Designing a nanobody against a Sphingomonas Rho N-terminal domain protein

How does a binder hold a surface where charged side chains, a small hydrophobic patch and exposed loop backbone lie side by side? It has to cover the nonpolar atoms while giving the polar groups partners to replace the water they lose. That is the problem posed by this site on a Rho termination factor N-terminal domain-containing protein from Sphingomonas.

The target sequence, which may be one domain of the protein: MKKIYLIGAAMVGTKLRYPSDGVIETSPEQADDLVKAGLARVDDLDSLKVDELRAIALAESVSVGPAVLKDDLIAAIRARRQNKA

The starting nanobody: QVQLVETGGGLVQAGGSLRLSCVASGGTLTLIQDGWFRQAPGKERDFVAGIYLDDGSTYYQDSVKGRFTISRDNAKNTVYLQMNSLKPEDTAVYYCKANYNLGPGSYDYLDVWGRGTLVTVSS

Computed backbone of the complex, before any changes:
């Protein structure tokens, strides 16, 4: 199983899914197909270090407070991606 | 209400240097982080550099590492971007961004953007 997030609406398996659905777990093969098509990106946030997550938060304009836990930082990044404005 | 004003943009030859400034004025909100972004013609706005106020840690887009330096003067409410070894691909409108806590003890945040300053790097 591989974690992805959608850029726009896409068929995942037999279901039409949306960026508002958040993180989607699917087969590596389907994830690769969606990424190649430009419809999704890999979500590897759980495997990253805090420094890497702080860099992503800055780059994606994610608003975070001081002294947040790693899990809170991941949740904030995922919420921003899910809520893309 | 907080306002951000960028200065320091202009025309410079490749290999040259510029220092951008972003002065924050108005409001009493607690600053959490600053960043610089840029937008080249026909492209999306891209992250350049950022700084967290809690520990002063800095982060850079790979293409600018070693050439650009973000820094902050807290007394002047000013964030800087020192740009050295400039290349034509650095040509863009540069925007500063600040992220503020909306109130004491709050976990709600406000993003404020500047109007941008144009940097043109001629070959």
């Amino acid at each position: 199983m591989k974690k992805i997030y959608l850029i726009g609406a896409a068929m995942v398996g037999t279901k039409l899914r949306y960026p508002s659905d958040g993180v989607i777990e699917t087969s590596p093969e389907q994830a690769d197909d969606l990424v190649k098509a430009g419809l999704a990106r890999v979500d590897d946030l759980d495997s990253l270090k805090v420094d890497e997550l702080r860099a992503i938060a800055l780059a994606e304009s994610v608003s975070v407070g001081p002294a947040v836990l790693k899990d809170d930082l991941i949740a904030a990044i995922r919420a921003r991606r899910q809520n893309k404005a | 209400q907080v306002q951000l004003v960028e200065t320091g943009g202009g025309l410079v030859q490749a290999g040259g240097s510029l220092r951008l400034s972003c002065v924050a004025s108005g409001g009493t909100l607690t600053l959490i982080q600053d960043g610089w972004f840029r937008q080249a013609p026909g492209k999306e706005r891209d992250f350049v550099a950022g700084i967290y106020l809690d520990d002063g840690s800095t982060y850079y887009q790979d293409s600018v590492k070693g050439r650009f330096t973000i820094s902050r003067d807290n007394a002047k409410n000013t964030v800087y971007l020192q740009m050295n070894s400039l290349k034509p691909e650095d040509t863009a409108v540069y925007y500063c961004k600040a992220n503020y806590n909306l109130g004491p003890g709050s976990y709600d945040y406000l993003d404020v953007w500047g109007r941008g300053t144009l940097v043109t790097v001629s070959s």

Every structure and binding outcome here comes from computation, and none from experiment. Residues are numbered sequentially along each chain, without an antibody numbering scheme.

At the start, the binder's CDR2 surrounds Arg54 on a target helix, using Tyr52, Asp54, Asp55, Ser57 and Tyr59. Binder Gln33 and Phe47 join those tyrosines against target Leu58, while CDR3 meets the target loop from Ser61 to Gly65. Each step edits the parent, meaning the best binder so far, and is compared with it.

Step 1. What happens on changing serine 57 to asparagine in CDR2 and asparagine 99 to arginine in CDR3? Result: The variant ranks worse. In the parent, Ser57 hydrogen bonds to target Arg54, and Asn99 to target Ser63. Longer side chains may spoil those bonds, but the variant has no reliable pose, so its own contacts are unknown.

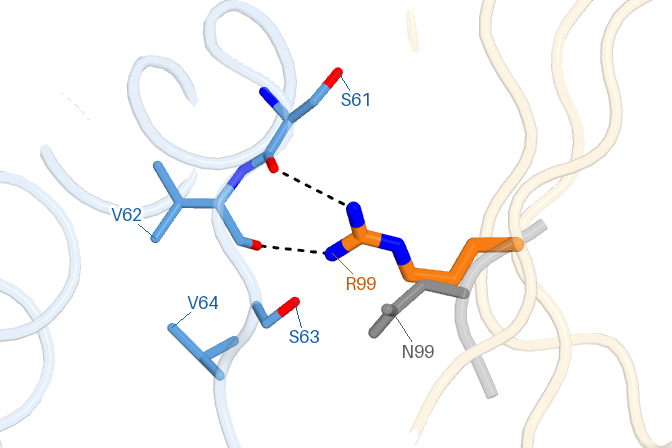
Asparagine 99 to arginine is shown with the old side chain gray, the new one orange, and target Ser61 through Val64 blue. Only one of the repeated predictions is pictured each time, with dashes for its possible hydrogen bonds; some don't hold up in repeat predictions, and the text doesn't count them.

Step 2. How does the binder fare with tyrosine 52 to threonine and lysine 97 to proline? Result: It ranks far worse. Tyr52 lies against target Arg54 and Leu58 and hydrogen bonds to the Arg54 backbone, while Lys97 in CDR3 rests on target Ser61. Threonine probably lacks the reach, and proline may distort the base of CDR3.

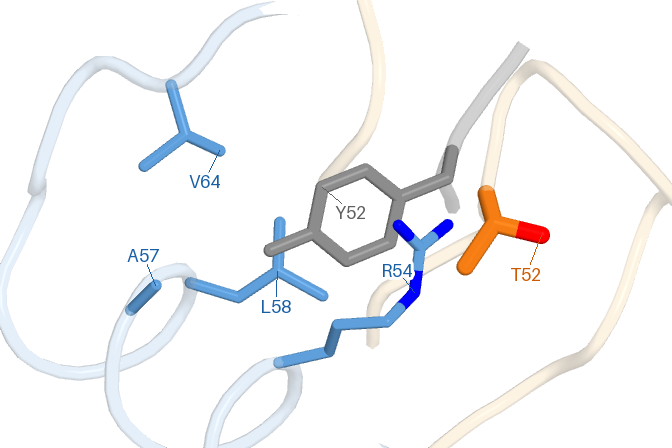
Tyrosine 52 to threonine is overlaid on the parent's pose near target Arg54 and Leu58.

Step 3. What about tyrosine 52 to alanine with aspartate 111 to serine? Result: The pair is predicted to weaken binding. Asp111 in CDR3 only grazes target Ser61 and Ser63, so the missing aromatic ring is the likelier cause, though the edits are not separated.

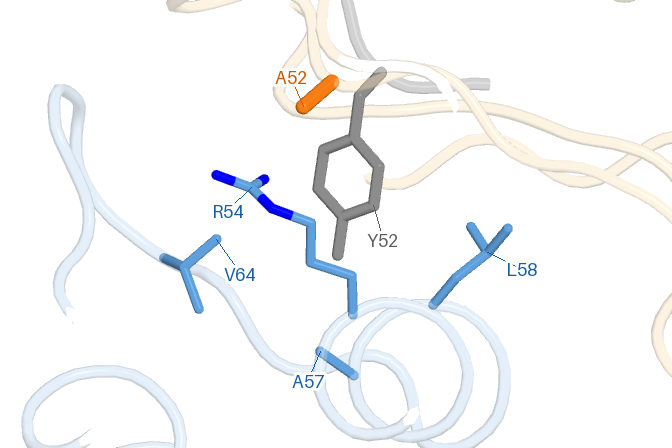
Tyrosine 52 to alanine appears beside target Arg54, Ala57, Leu58 and Val64.

Step 4. What follows from aspartate 55 to glutamine and lysine 97 to threonine? Result: The modelled interaction gets much weaker. Asp55 forms a salt bridge with target Arg54, which neutral glutamine cannot reproduce. Shortening Lys97 may also cost its contact with target Ser61.

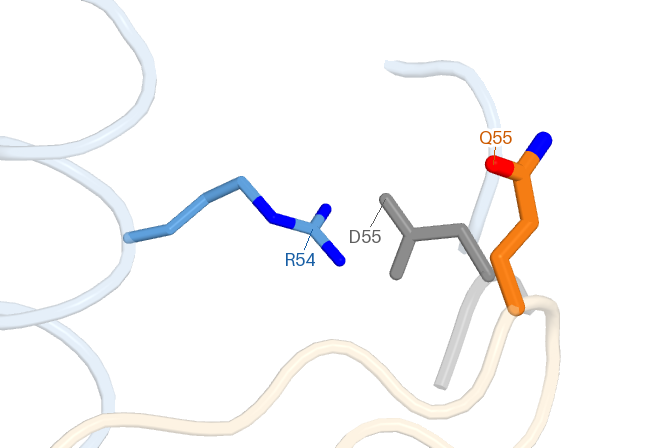
Aspartate 55 to glutamine is placed on the parent's pose beside target Arg54.

Step 5. How do glycine 50 to isoleucine and tyrosine 109 to phenylalanine compare with the parent? Result: They underperform heavily in silico. Gly50 in CDR2 brushes target Leu58, where a branched side chain may not fit. Tyr109 in CDR3 lies on target Ser63 and Val64 and hydrogen bonds to the Gly65 backbone, a bond that removing the hydroxyl could break.

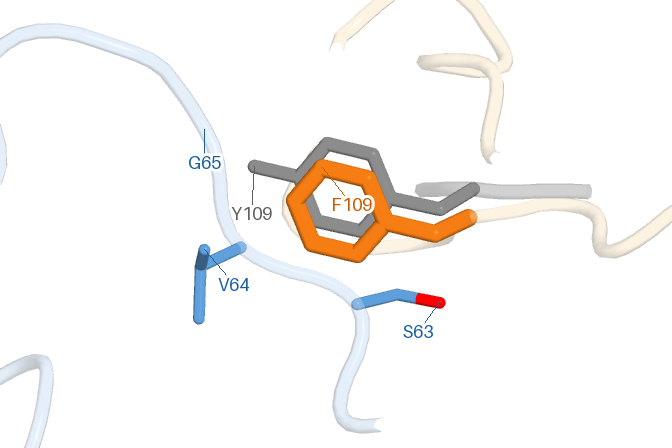
Tyrosine 109 to phenylalanine is overlaid on the parent's pose by target Ser63, Val64 and Gly65.

Step 6. What is the effect of tyrosine 59 to lysine with tyrosine 109 to glycine? Result: These edits are expected to reduce affinity. Tyr59 spans target Asp51, Arg54, Ala55 and Leu58, hydrogen bonding to the aspartate and arginine. Removing both rings plausibly strips contact from helix and loop alike.

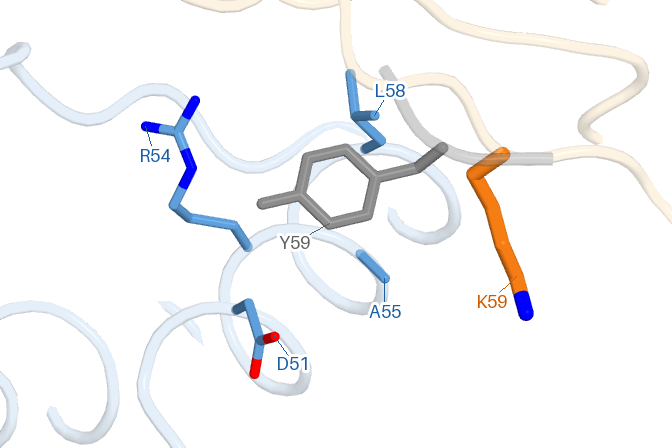
Tyrosine 59 to lysine is drawn with target Asp51, Arg54, Ala55 and Leu58.

Step 7. Where do isoleucine 51 to leucine and tyrosine 52 to lysine leave the design? Result: It ranks far worse. Ile51 in CDR2 has only marginal contact with target Leu58. Lysine at 52 replaces a ring with a positive charge near target Arg54, which may repel it.

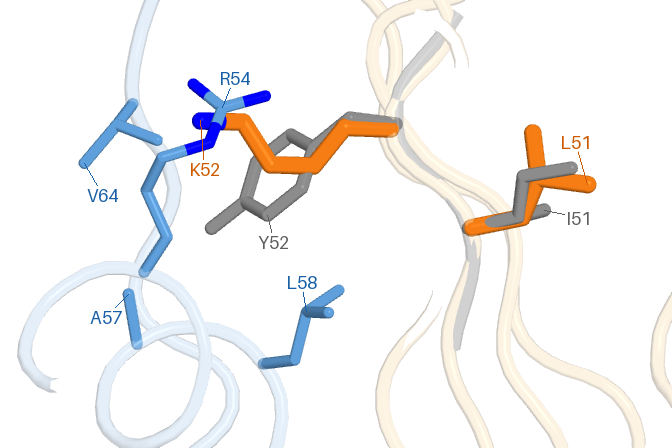
Isoleucine 51 to leucine and tyrosine 52 to lysine are overlaid on the parent's pose near target Arg54 and Leu58.

Step 8. What comes of tyrosine 59 to histidine and lysine 97 to leucine? Result: Predicted binding weakens. Histidine keeps a ring but may be too short to bridge target Asp51 and Arg54. Leucine, meanwhile, offers no polar group to target Ser61.

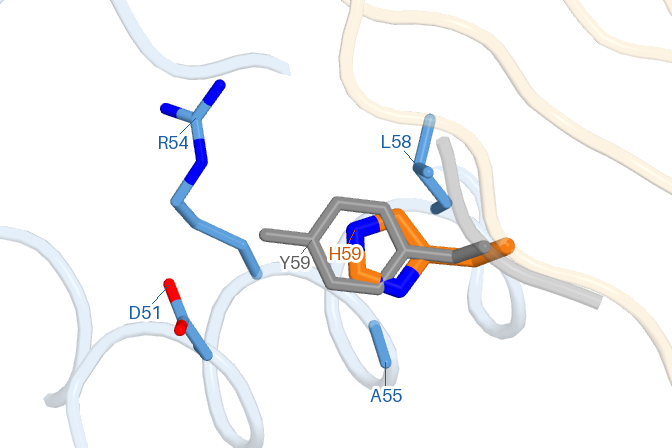
Tyrosine 59 to histidine appears with target Asp51, Arg54, Ala55 and Leu58.

Step 9. What do threonine 30 to serine and tyrosine 52 to phenylalanine do? Result: The variant underperforms in silico. Thr30 in CDR1 has no lasting target contact, so suspicion falls on the lost hydroxyl of Tyr52, the likely partner of the target Arg54 backbone. An indirect effect at position 30 remains possible.

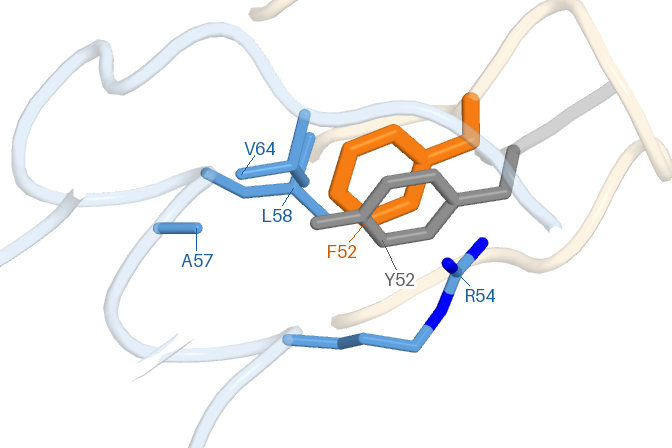
Tyrosine 52 to phenylalanine is shown beside target Arg54, Ala57, Leu58 and Val64.

Step 10. How does the design respond to aspartate 54 to glutamate and tyrosine 109 to arginine? Result: It ranks worse. Glutamate keeps the charge that pairs binder Asp54 with target Arg54 but carries it farther out. Arginine may fit the target loop less well than the flat ring of Tyr109. This step alone cannot assign the loss.

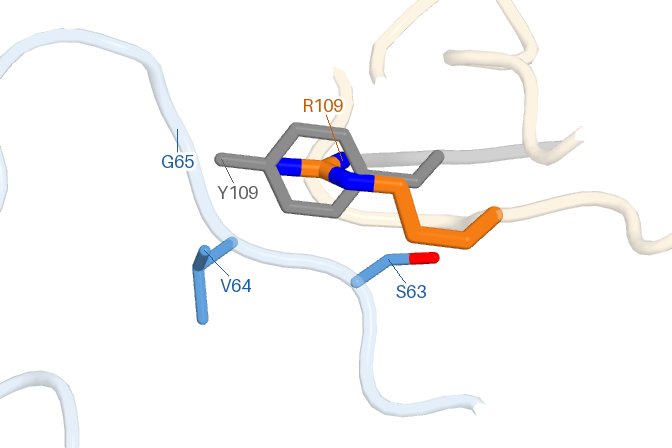
Tyrosine 109 to arginine is drawn near target Ser63, Val64 and Gly65.

Step 11. What about aspartate 55 to glutamate with serine 57 to arginine? Result: The modelled interaction gets weaker, and the starting design remains the parent. Both original residues engage target Arg54, which a new arginine could crowd or repel. As in all the preceding steps, the variant cannot be placed reliably, so this is inference.

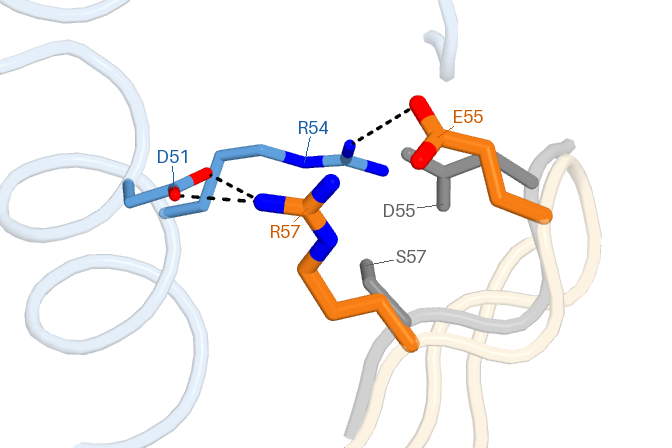
Aspartate 55 to glutamate and serine 57 to arginine appear with target Asp51 and Arg54.

Step 12. What happens with isoleucine 32 to leucine and isoleucine 51 to lysine? Result: The variant ranks better and becomes the parent. Leu32 in CDR1 grazes target Pro66 as well as Val64, and Lys51 skims target Leu58 as isoleucine did. Elsewhere, binder Gln33 gains a hydrogen bond to the target Val64 backbone, while Tyr59 loses its bond to target Asp51. The edited residues' own contacts do not explain the gain; a small shift in seating might.

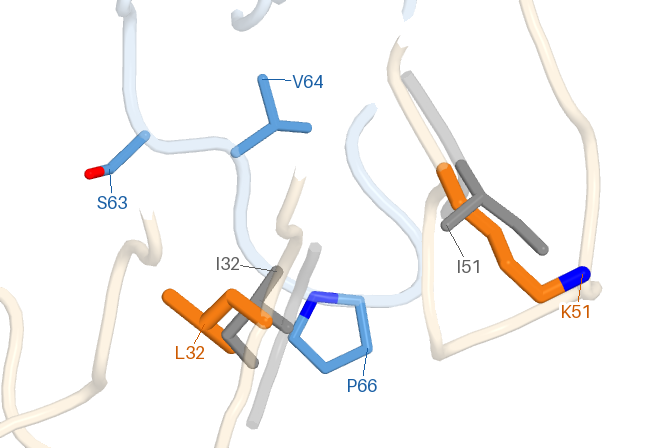
Isoleucine 32 to leucine and isoleucine 51 to lysine are shown with target Ser63, Val64 and Pro66.

Step 13. How do lysine 97 to asparagine and asparagine 99 to threonine fare? Result: They are expected to reduce affinity. Lys97 hydrogen bonds to target Ser61 in this parent, whereas Asn97 makes no stable contact. Thr99 still touches target Ser63 but drops the hydrogen bond. Binder Tyr59 regains its bond to target Asp51, yet Gln33 loses its bond to target Val64, suggesting a looser hold on the loop.

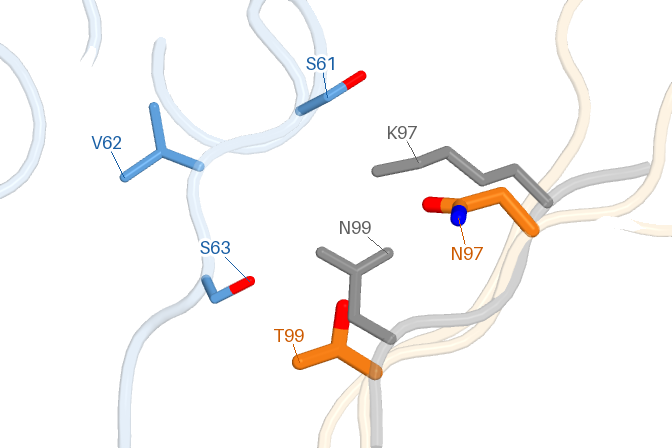
Lysine 97 to asparagine and asparagine 99 to threonine appear beside target Ser61, Val62 and Ser63.

Step 14. What follows from glutamine 33 to histidine and aspartate 55 to tyrosine? Result: Predicted binding weakens sharply, with no dependable pose. Gln33 in CDR1 hydrogen bonds to the backbone of target Val62 and Val64, an arrangement that a rigid ring may not match. Tyrosine at 55 also removes the charge that pairs with target Arg54.

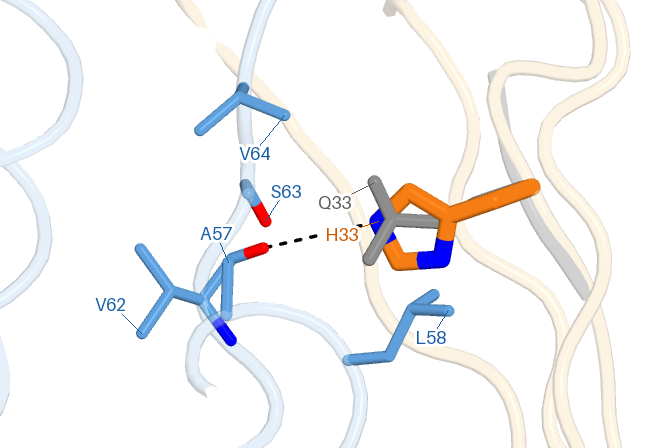
Glutamine 33 to histidine is drawn with target Leu58, Val62 and Val64.

Step 15. What is the effect of aspartate 54 to glutamate with asparagine 101 to glutamine? Result: The variant outperforms the parent in silico, and both edits are kept. Glu54 gives up the salt bridge to target Arg54, instead lying against target Pro66 and hydrogen bonding to the Ala67 backbone. Binder Gln33 gains packing against target Val64, and Tyr59 gains hydrogen bonds to target Asp51 and Arg54. Position 101 in CDR3 has no persistent contact before or after, so glutamate's reach is a plausible, unproven cause. The same edit appears in step 10, hinting that replacing Tyr109 is the trouble there.

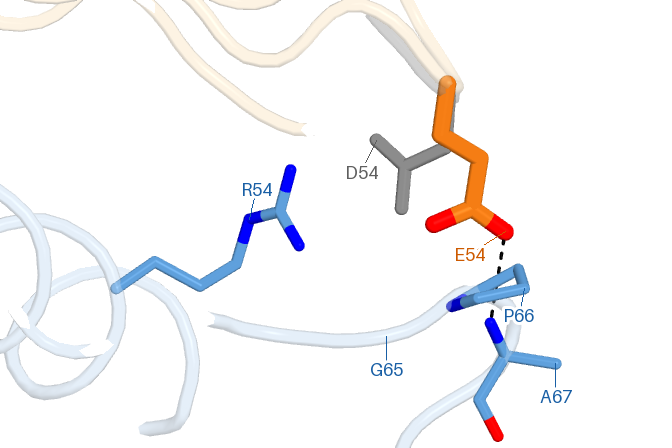
Aspartate 54 to glutamate is shown with target Arg54, Gly65, Pro66 and Ala67.

Step 16. Where do glycine 50 to proline and serine 57 to threonine take the design? Result: It ranks far worse and cannot be placed with confidence. Proline restricts the backbone near target Leu58, and threonine adds a methyl group beside the hydrogen bond to target Arg54. Read with step 5, this suggests little room at position 50.

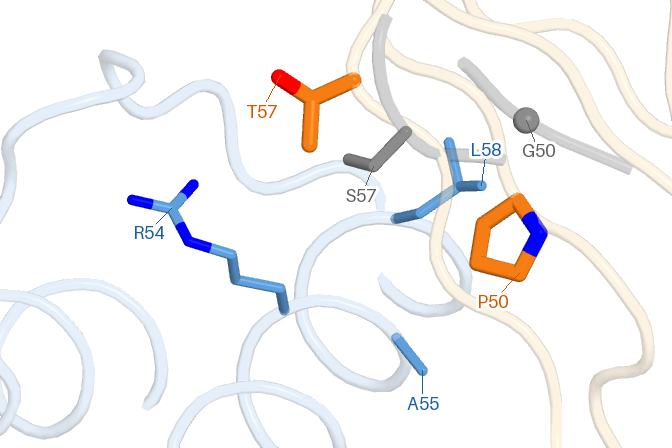
Glycine 50 to proline and serine 57 to threonine appear near target Arg54, Ala55 and Leu58.

Step 17. What comes of tyrosine 59 to arginine and asparagine 99 to serine? Result: A large drop in affinity is expected. No trustworthy pose emerges, but arginine probably loses the ring's broad contact with the target helix while bringing like charge near target Arg54. Serine may fall short of target Ser63.

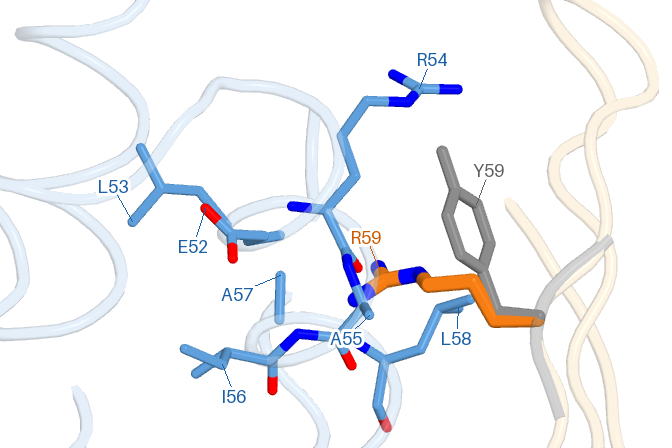
Tyrosine 59 to arginine is overlaid on the parent's pose along target Glu52 through Leu58.

Step 18. What do lysine 97 to serine and asparagine 99 to histidine do? Result: They are predicted to strengthen binding, and both are carried forward. Ser97 lets go of target Ser61, but His99 hydrogen bonds to target Ser61 and Ser63 and nestles against them and Val62. Binder Tyr109 gains packing against target Gly65, while Gln33 loses packing against target Val64 and Asp111 loses a hydrogen bond to target Ser63. Histidine seems to take over the lysine's role, as threonine in step 13 does not.

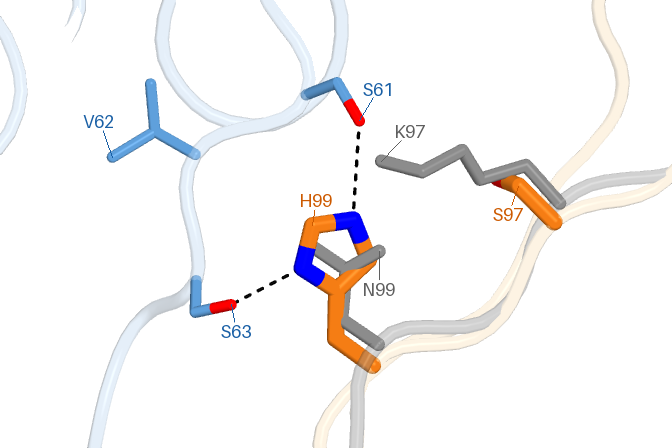
Lysine 97 to serine and asparagine 99 to histidine are drawn beside target Ser61, Val62 and Ser63.

Step 19. How does the binder respond to leucine 32 to phenylalanine and aspartate 55 to glutamine? Result: The modelled interaction gets far weaker, leaving the pose uncertain. Phenylalanine may crowd target Val64 and Pro66, which Leu32 only brushes. As in steps 4 and 14, a large loss accompanies removal of the Asp55 charge facing target Arg54.

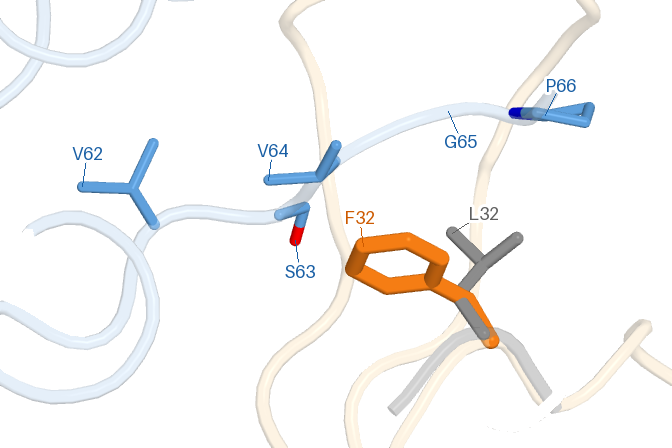
Leucine 32 to phenylalanine is overlaid on the parent's pose beside target Val62 through Pro66.

The best design is the one from step 18. It carries isoleucine 32 to leucine, isoleucine 51 to lysine, aspartate 54 to glutamate, lysine 97 to serine, asparagine 99 to histidine and asparagine 101 to glutamine. It ranks far better than the start, and its interface is predicted with moderate confidence.

Its sequence: QVQLVETGGGLVQAGGSLRLSCVASGGTLTLLQDGWFRQAPGKERDFVAGKYLEDGSTYYQDSVKGRFTISRDNAKNTVYLQMNSLKPEDTAVYYCSAHYQLGPGSYDYLDVWGRGTLVTVSS

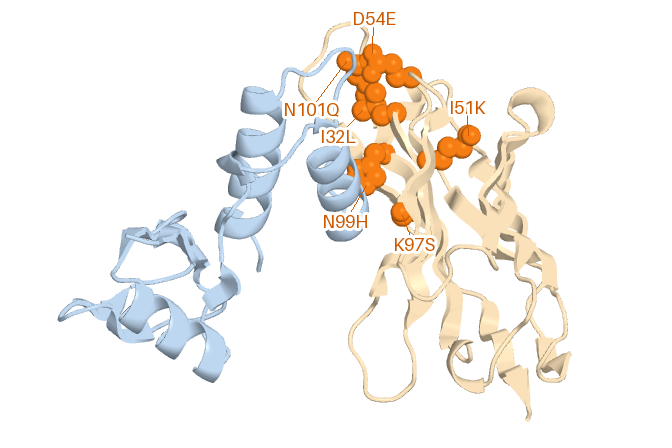
The final complex shows the target in pale blue and the binder in pale orange, with side chains that differ from the start as orange spheres.

What, then, does this target want? On its helix, the predictions favor binder tyrosines at 52 and 59, whose rings cover target Arg54 and Leu58 and whose hydroxyls can hydrogen bond. They favor a negative charge at 55 and a small hydroxyl side chain at 57, both facing target Arg54. Framework Phe37 and Phe47 add nonpolar cover over target Ala59, with Phe47 also reaching Leu58.

Along the target loop, the predictions favor side chains that both pack and hydrogen bond: binder Gln33 for the Val62 and Val64 backbone, His99 for Ser61 and Ser63, and Glu54 for Pro66 and Ala67. Binder Tyr109 lies over target Ser63 and Gly65, and Asp111 forms a salt bridge with target Arg80.

The predictions disfavor replacing the interface tyrosines, neutralizing Asp55, enlarging Gly50, or putting positive charge at binder positions 52, 57 and 59. Giving up Lys97 is favored only alongside His99. Because every step pairs two edits, these preferences are inferences from combinations, firmest where a pattern repeats.